Side-chain changes in a nanobody against a Marinobacter KTSC domain protein

The site on this KTSC domain-containing protein from Marinobacter mixes nonpolar side chains with charged residues and exposed backbone, spread over strands and loops. A binder must cover the nonpolar surface while compensating any polar groups it cuts off from water. All structures and binding outcomes here are computed, not measured.

Target sequence: MKEHEIRARREENRVDSVKIVRSPSNAHEWVILFKDIEGKTFFLISDDDHVCSYPNLDATVEALDALGFARAEVLF

Starting nanobody: QVQLVESGGGLVQAGGSLRLSCAASGLTFDDYNMGWFRQAPGKEREFVAAIYWGGEIMYADSVKGRFTISRDNSKNTQYLQMNSLKPEDTAVYYCAAEGETGALYPEDVDYWGQGTQVTVSS

The predicted pose of the binder on its target:
């Protein structure tokens, strides 16, 4: 799901939780996993349709803060 | 009871192609993250590809551009098309399913298939 879609769902109170997890395709990177109020999960996707991945937690947290999220769970 | 059954494995020469299938019973793909893992002798089980319930697709770097994951929800089946096969692709390939949340890590997989052997000769 792209940034504008996630912002819209957040503003409508339709995002239940946010998790920061290791990328399944590269364990040295982090990805953001959202869960909606219906229990469905989706990744943050860039405009070029790639799943967004980050080299460290600092970059990941900055991305979430820019999207307006106040908290997330980190799963190691 | 959930059951995942892989098929389509076999012996193939390097550069060849195989198509793996995984048929599911007792679950519907609409609600599950689905994927493929592989395990070579003496190595850990590793991620190959996933197709998530929302349609997002991921590949391991070692298979990008050669392997294609897809699914047919009407047949409750996922597929792995493997092209340009290399000897290092030799492994037992496992179908995996995880419900709810996650990124399809092996320790979080709810259901595994029995595996199908893929052998790539040089």
């Amino acid at each position: 799901m792209k940034e504008h879609e996630i912002r819209a769902r957040r503003e409508e109170n339709r995002v239940d939780s946010v998790k920061i997890v290791r990328s399944p395709s590269n364990a040295h990177e982090w990805v953001i996993l959202f869960k909606d109020i219906e229990g469905k999960t989706f990744f943050l996707i860039s405009d070029d349709d790639h799943v967004c991945s980050y080299p460290n937690l600092d970059a990941t947290v900055e991305a979430l803060d820019a999207l307006g999220f106040a908290r997330a769970e980190v799963l190691f | 009871q959930v059951q995942l059954v892989e098929s389509g494995g076999g012996l193939v020469q390097a550069g060849g192609s195989l198509r793996l299938s995984c048929a599911a019973s007792g679950l519907t793909f609409d609600d599950y993250n689905m994927g493929w893992f592989r395990q070579a002798p003496g190595k850990e089980r590793e991620f190959v590809a996933a197709i998530y319930w929302g349609g997002e697709i991921m590949y391991a770097d070692s298979v990008k551009g050669r392997f294609t994951i897809s699914r047919d929800n009407s047949k409750n089946t996922q597929y792995l098309q493997m092209n340009s096969l290399k000897p290092e692709d030799t492994a037992v390939y496992y179908c995996a399913a995880e419900g709810e949340t996650g990124a399809l890590y092996p320790e979080d997989v709810d259901y595994w298939g029995q595996g199908t052997q893929v052998t790539v000769s040089s």

Each variant is built on and compared with the template, the best design so far. Changes are always to the binder, whose binding loops are called CDR1, CDR2 and CDR3. Numbering is sequential along each chain.

1. Y52W and Y105F alter Tyr52, which rests on target Phe43, and Tyr105, which touches target Val21 and Pro24 and hydrogen-bonds to the Arg22 backbone. The pair is estimated to diminish binding. No reliable pose emerges; either the larger indole or the missing hydroxyl could be responsible.

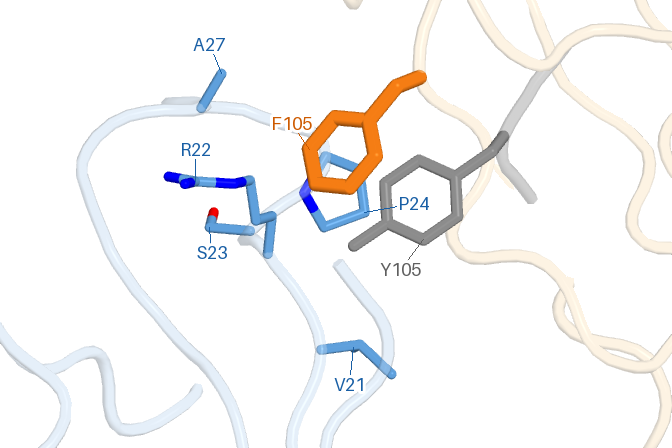
Y105F near target Val21, Arg22 and Pro24, with the old side chain gray, the new one orange and the target's residues blue. Only one of the repeated predictions is pictured each time, with dashes for its possible hydrogen bonds; the description keeps to bonds found in a majority of the models.

2. N33S and Y105G change Asn33, which grazes target Thr41, and the same Tyr105. They are predicted to leave a far poorer binder. Its placement is uncertain, but glycine has neither ring nor hydroxyl, a plausible source of the loss.

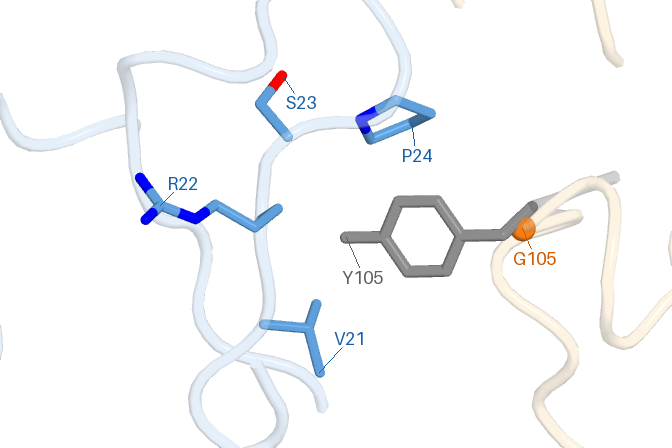
Y105G overlaid on the template's pose, beside target Arg22 and Pro24.

3. E56L and T101E replace Glu56, which lies against target Phe43 and Ile45 and hydrogen-bonds to the Phe43 backbone, and Thr101, which brushes target Thr41. The computed result is a loss of binding. Without a dependable structure, neither change can be singled out.

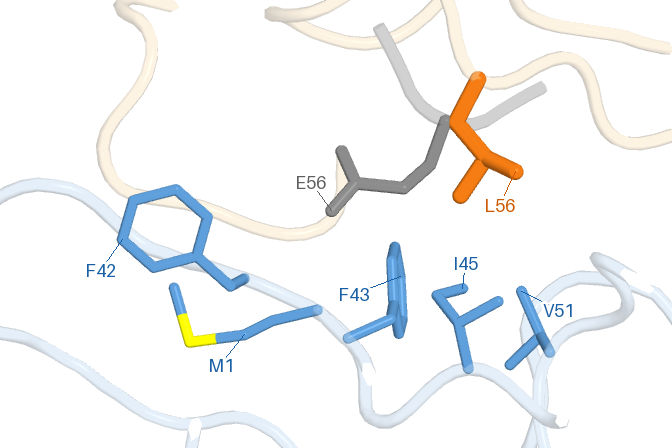
E56L near target Phe43 and Ile45.

4. D30Y and D31L remove CDR1 carboxylates: Asp30 has no stable partner, while Asp31 forms a salt bridge with target Lys40. Interaction is expected to be disfavoured. The pose is unresolved, though leucine's inability to pair with a charge may contribute.

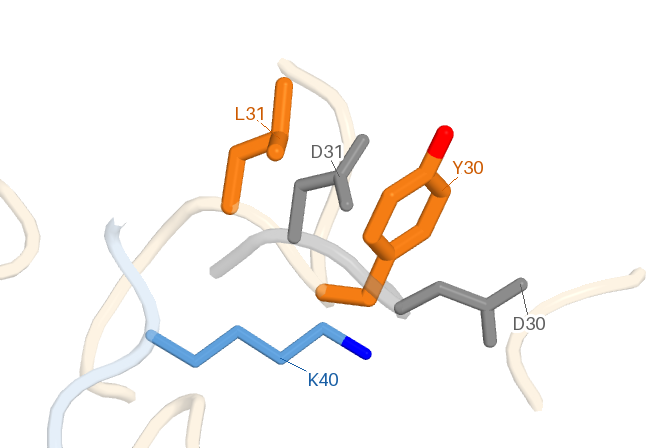
D30Y and D31L with target Lys40.

5. W53G and I57T change Trp53, which covers target Lys40 and Thr41 and hydrogen-bonds to the latter's backbone, and Ile57, which makes no lasting contact. Modelling suggests poorer binding. No clear pose results, and removal of the broad indole is a likely factor.

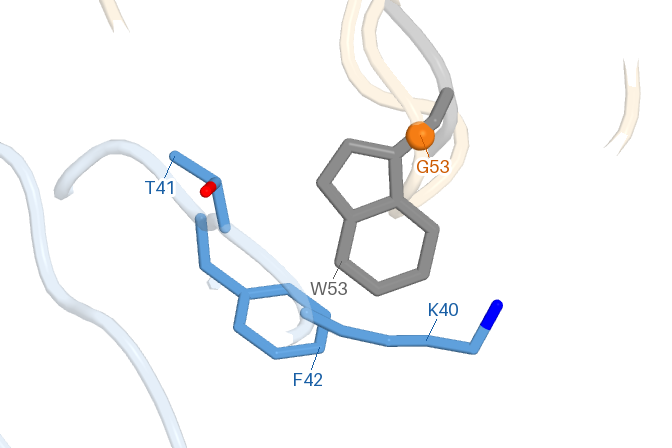
W53G beside target Lys40, Thr41 and Phe42.

6. E56M alone replaces the glutamate lying on target Phe43 and Ile45. The predicted outcome for binding is a decline. The geometry is uncertain, but a long nonpolar chain may sit poorly beside polar backbone.

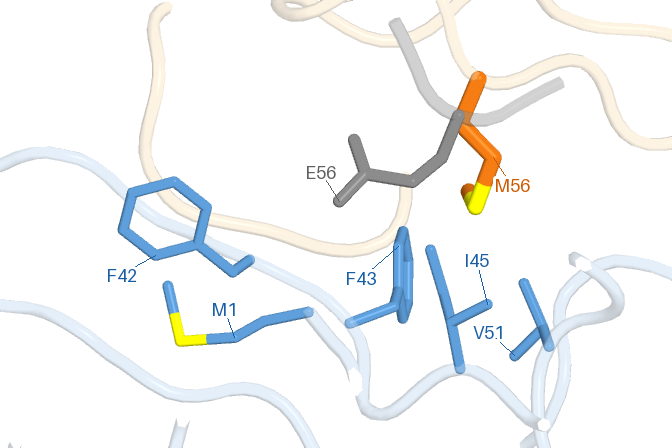
E56M near target Phe43, Ile45 and Val51.

7. A103P changes a CDR3 alanine that touches target Phe43. It is estimated to boost binding greatly and enters the template. Pro103 contacts both Pro24 and Phe43 of the target, probably filling nonpolar space while stiffening the loop. Binder Tyr52 now reaches target Val51, and binder Ile57 meets target His50 and pairs its backbone with that of Asp49. These gains apparently outweigh binder Met58 leaving target Phe43 and binder Glu100 losing its hydrogen bond to target Thr41.

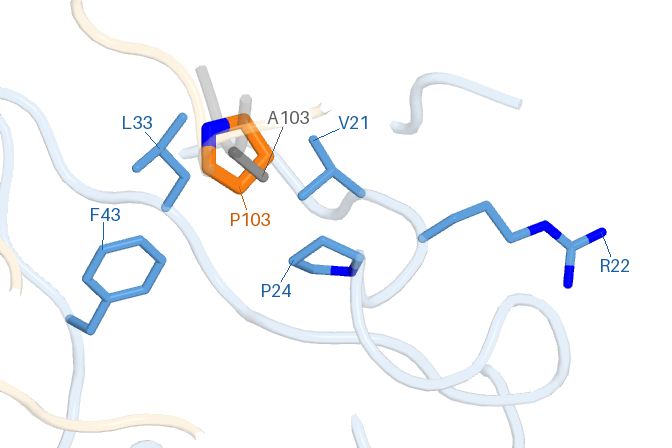
A103P among target Val21, Pro24 and Phe43.

8. Y52I and L104I alter Tyr52, now against target Phe43 and Val51, and Leu104, which skims target Pro24. The prediction is a much poorer binder. No trustworthy pose is found; branched isoleucine may be unable to replace the flat ring of Tyr52.

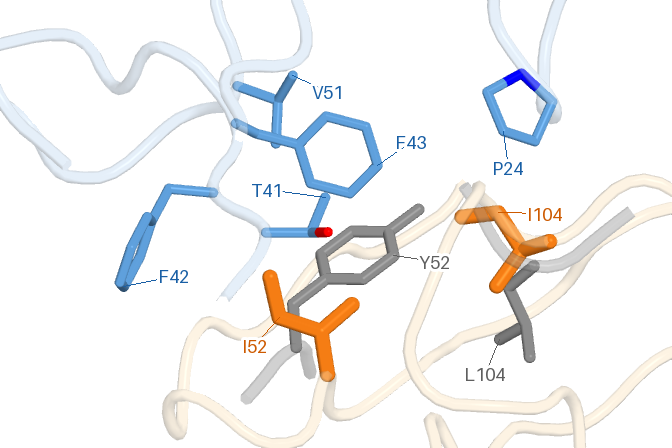
Y52I and L104I with target Pro24, Phe43 and Val51.

9. Y52R and Y105V replace the tyrosines on target Phe43 and Val51 and on target Arg22 and Pro24, respectively. The modelled result is a large loss of binding. New contacts cannot be assigned, but a charge facing nonpolar surface and a valine without a hydroxyl could both be costly.

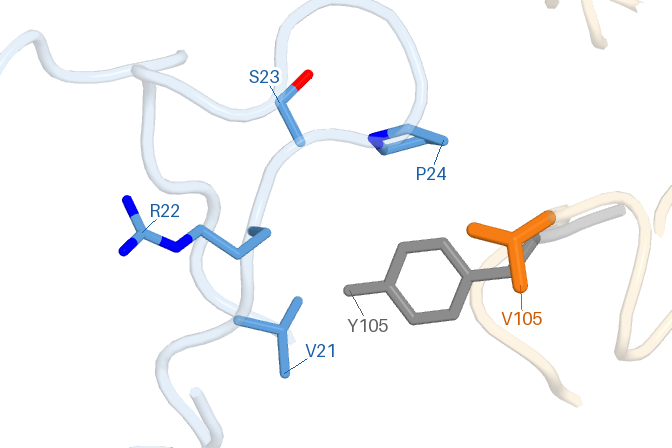
Y105V overlaid on the template's pose, near target Arg22 and Pro24.

10. M58I and T101S change Met58, which spans target Pro24, Ser25 and Val51, and Thr101, now resting on target Thr41. Interaction is expected to be strongly disfavoured. Ser101 gains a hydrogen bond to the target Gly39 backbone, but Ile58 misses Ser25, binder Tyr52 leaves Val51, and binder Ile57 loses target Asp49 and His50. Branching at position 58 may displace CDR2, although that change is not tested alone.

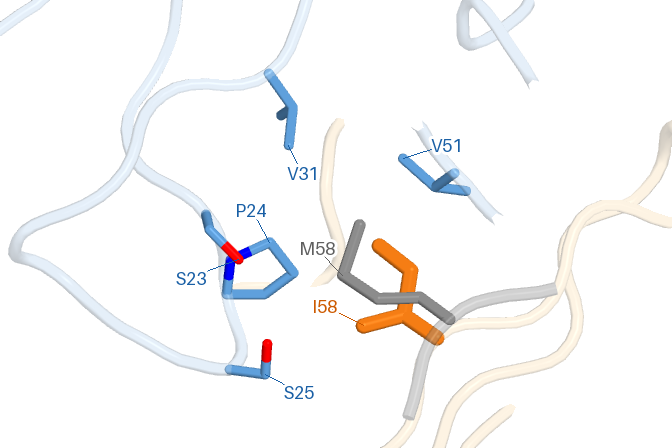
M58I beside target Pro24, Ser25 and Val51.

11. Y52R and E56D alter a tyrosine and a glutamate that both contact target Phe43. Calculation suggests far poorer binding. The complex has no settled arrangement, but the result fits the other Tyr52 replacements; the shorter aspartate may also matter.

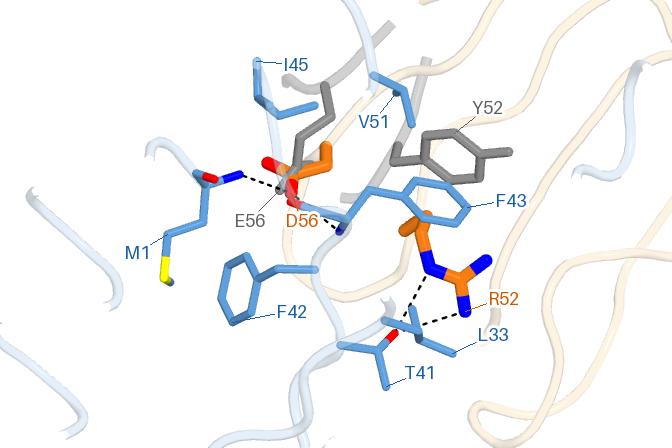
Y52R and E56D around target Phe43, Ile45 and Val51.

12. T101I and Y105A replace the threonine on target Thr41 and the tyrosine on target Arg22 and Pro24. The predicted outcome is a steep decline in binding. The pose is unreliable, and loss of the Tyr105 ring and hydroxyl is again a reasonable suspect.

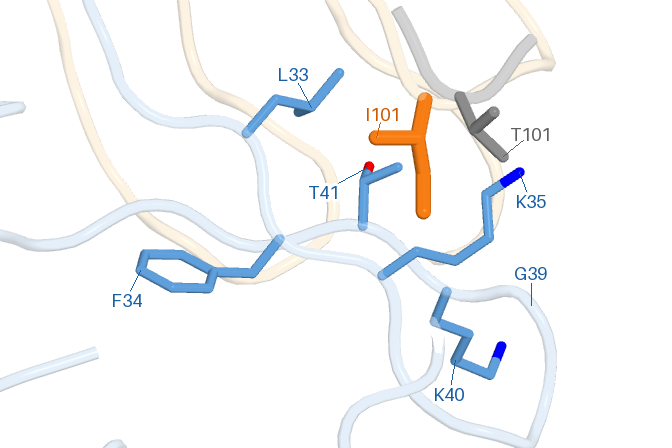
T101I overlaid on the template's pose, near target Leu33, Gly39 and Thr41.

13. T101Y alone enlarges the residue resting on target Thr41. It is estimated to diminish binding. Tyr101 keeps that contact and hydrogen-bonds to Thr41 through its own backbone, while binder Trp53 gains target Phe42. These contacts do not explain the loss.

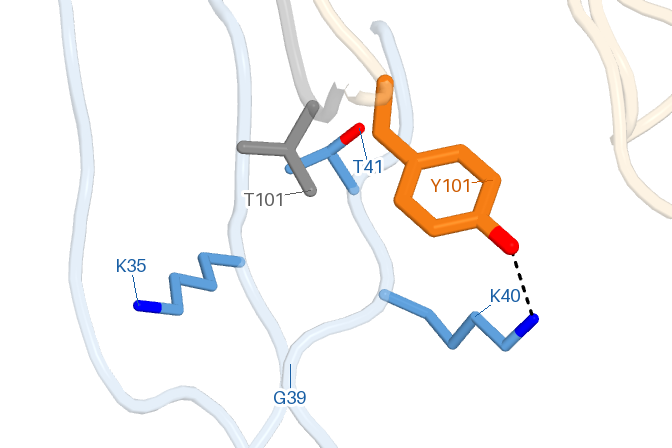
T101Y near target Lys35, Gly39 and Thr41.

14. E56A trims the glutamate that touches target Ile45 and hydrogen-bonds to the Phe43 backbone. Binding is predicted to be about unchanged, and the template stays. Ala56 only grazes the target, while binder Trp53 picks up target Phe42. The glutamate thus seems dispensable here, perhaps because alanine, unlike methionine or leucine, leaves room for water at the backbone.

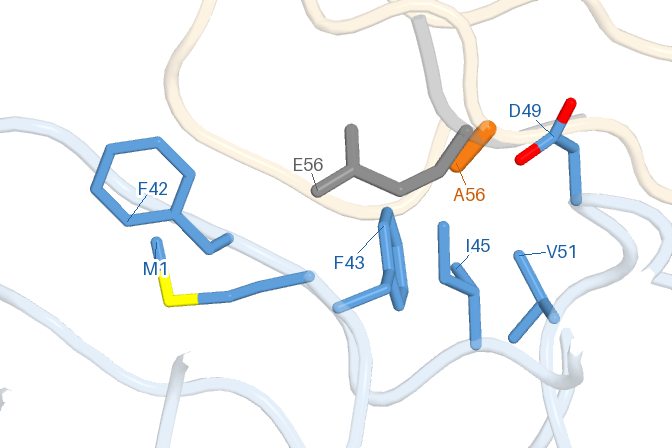
E56A near target Phe43, Ile45 and Asp49.

15. I57N and T101P change Ile57, which lies on target His50 and pairs with the backbone of Asp49 and Val51, and Thr101, on target Thr41. The computed result is a large loss of binding. Pro101 still meets Thr41, but Asn57 merely brushes Val51, and binder Tyr105 no longer leans on target Arg22. Disrupted backbone pairing is a likely cause.

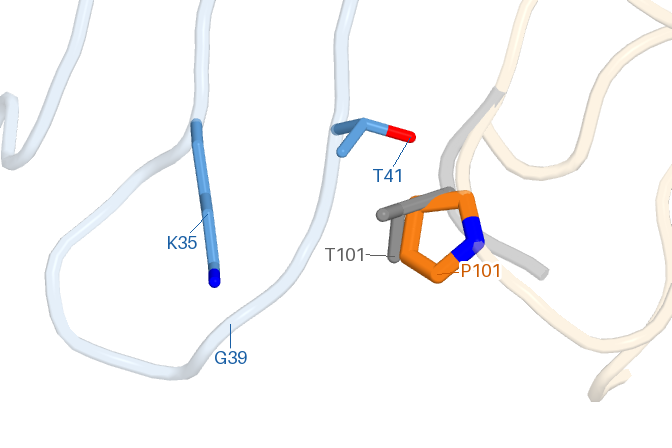
T101P with target Lys35, Gly39 and Thr41.

16. I57T and G102Q alter the same Ile57 and also Gly102, which lightly touches target Leu33. Interaction is expected to be strongly disfavoured. No credible pose is available; a smaller, polar residue 57 may support the pairing poorly, or glutamine may crowd CDR3.

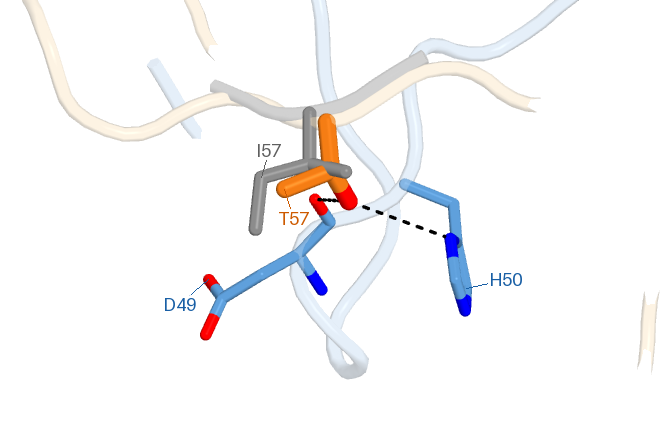
I57T beside target Asp49 and His50.

17. I57L and E100P replace Ile57, on target His50, and Glu100, now without a steady partner. Modelling suggests better binding, and both changes enter the template. Leu57 preserves the backbone pairing and also presses against target Asp49. Pro100 contacts target Lys40 and hydrogen-bonds through its backbone to Thr41, although binder Thr101 and Tyr105 loosen their packing on target Thr41 and Arg22, respectively. A better leucine fit, a stiffer CDR3 or both may account for the gain.

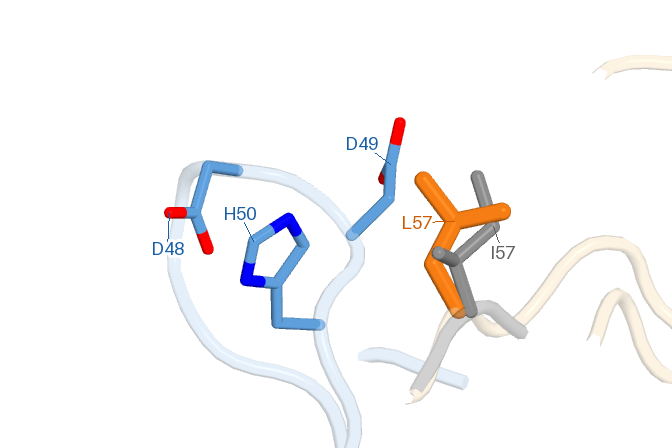
I57L beside target Asp48, Asp49 and His50.

18. E56A and T101N change Glu56, still on target Phe43 and Ile45, and Thr101, now just skimming target Leu33, Gly39 and Thr41. The predicted outcome is improved binding, and both are kept. Ala56 makes little contact, while Asn101 rests on Thr41 and hydrogen-bonds to it, backbone included; binder Pro100 loses its hold on target Lys40 and Thr41. Since E56A alone is neutral on an earlier template, the asparagine amide is the likelier contributor.

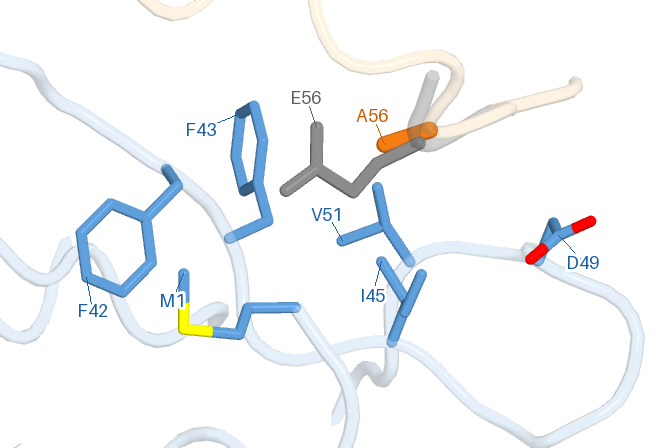
E56A with target Phe43, Ile45 and Val51.

Variant 18 is the best design overall. It carries E56A, I57L, E100P, T101N and A103P, has a confidently modelled interface, and is predicted to bind far better than the starting nanobody.

Final sequence: QVQLVESGGGLVQAGGSLRLSCAASGLTFDDYNMGWFRQAPGKEREFVAAIYWGGALMYADSVKGRFTISRDNSKNTQYLQMNSLKPEDTAVYYCAAEGPNGPLYPEDVDYWGQGTQVTVSS

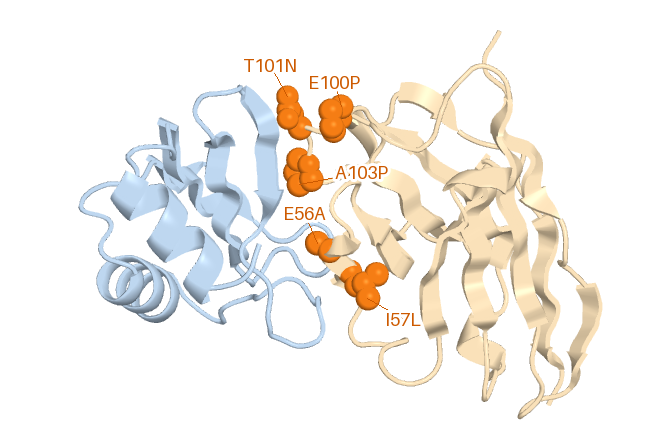
The final complex, with the target pale blue, the binder pale orange and side chains that differ from the start as orange spheres.

The predictions favour a binder that covers target Pro24, Phe43 and Val51 with nonpolar surface and hydrogen-bonds to the surrounding backbone. Proline at binder position 103 is the clearest single gain, and it shares that surface with binder Phe47, Tyr52, Met58 and Tyr105. Tyr52, Trp53, Met58 and Tyr105 appear worth keeping, although each is replaced only alongside another change.

At the edges, the predictions favour an aliphatic residue such as leucine at binder position 57, whose backbone pairs with target Asp49 and Val51. They also favour asparagine at 101, facing target Thr41, in a loop that carries proline at 100. Position 56 accepts glutamate or alanine. The models argue against long nonpolar side chains at 56 and tyrosine at 101 and, from paired changes only, against polar residues at 57 and removal of the CDR1 aspartates near target Lys40.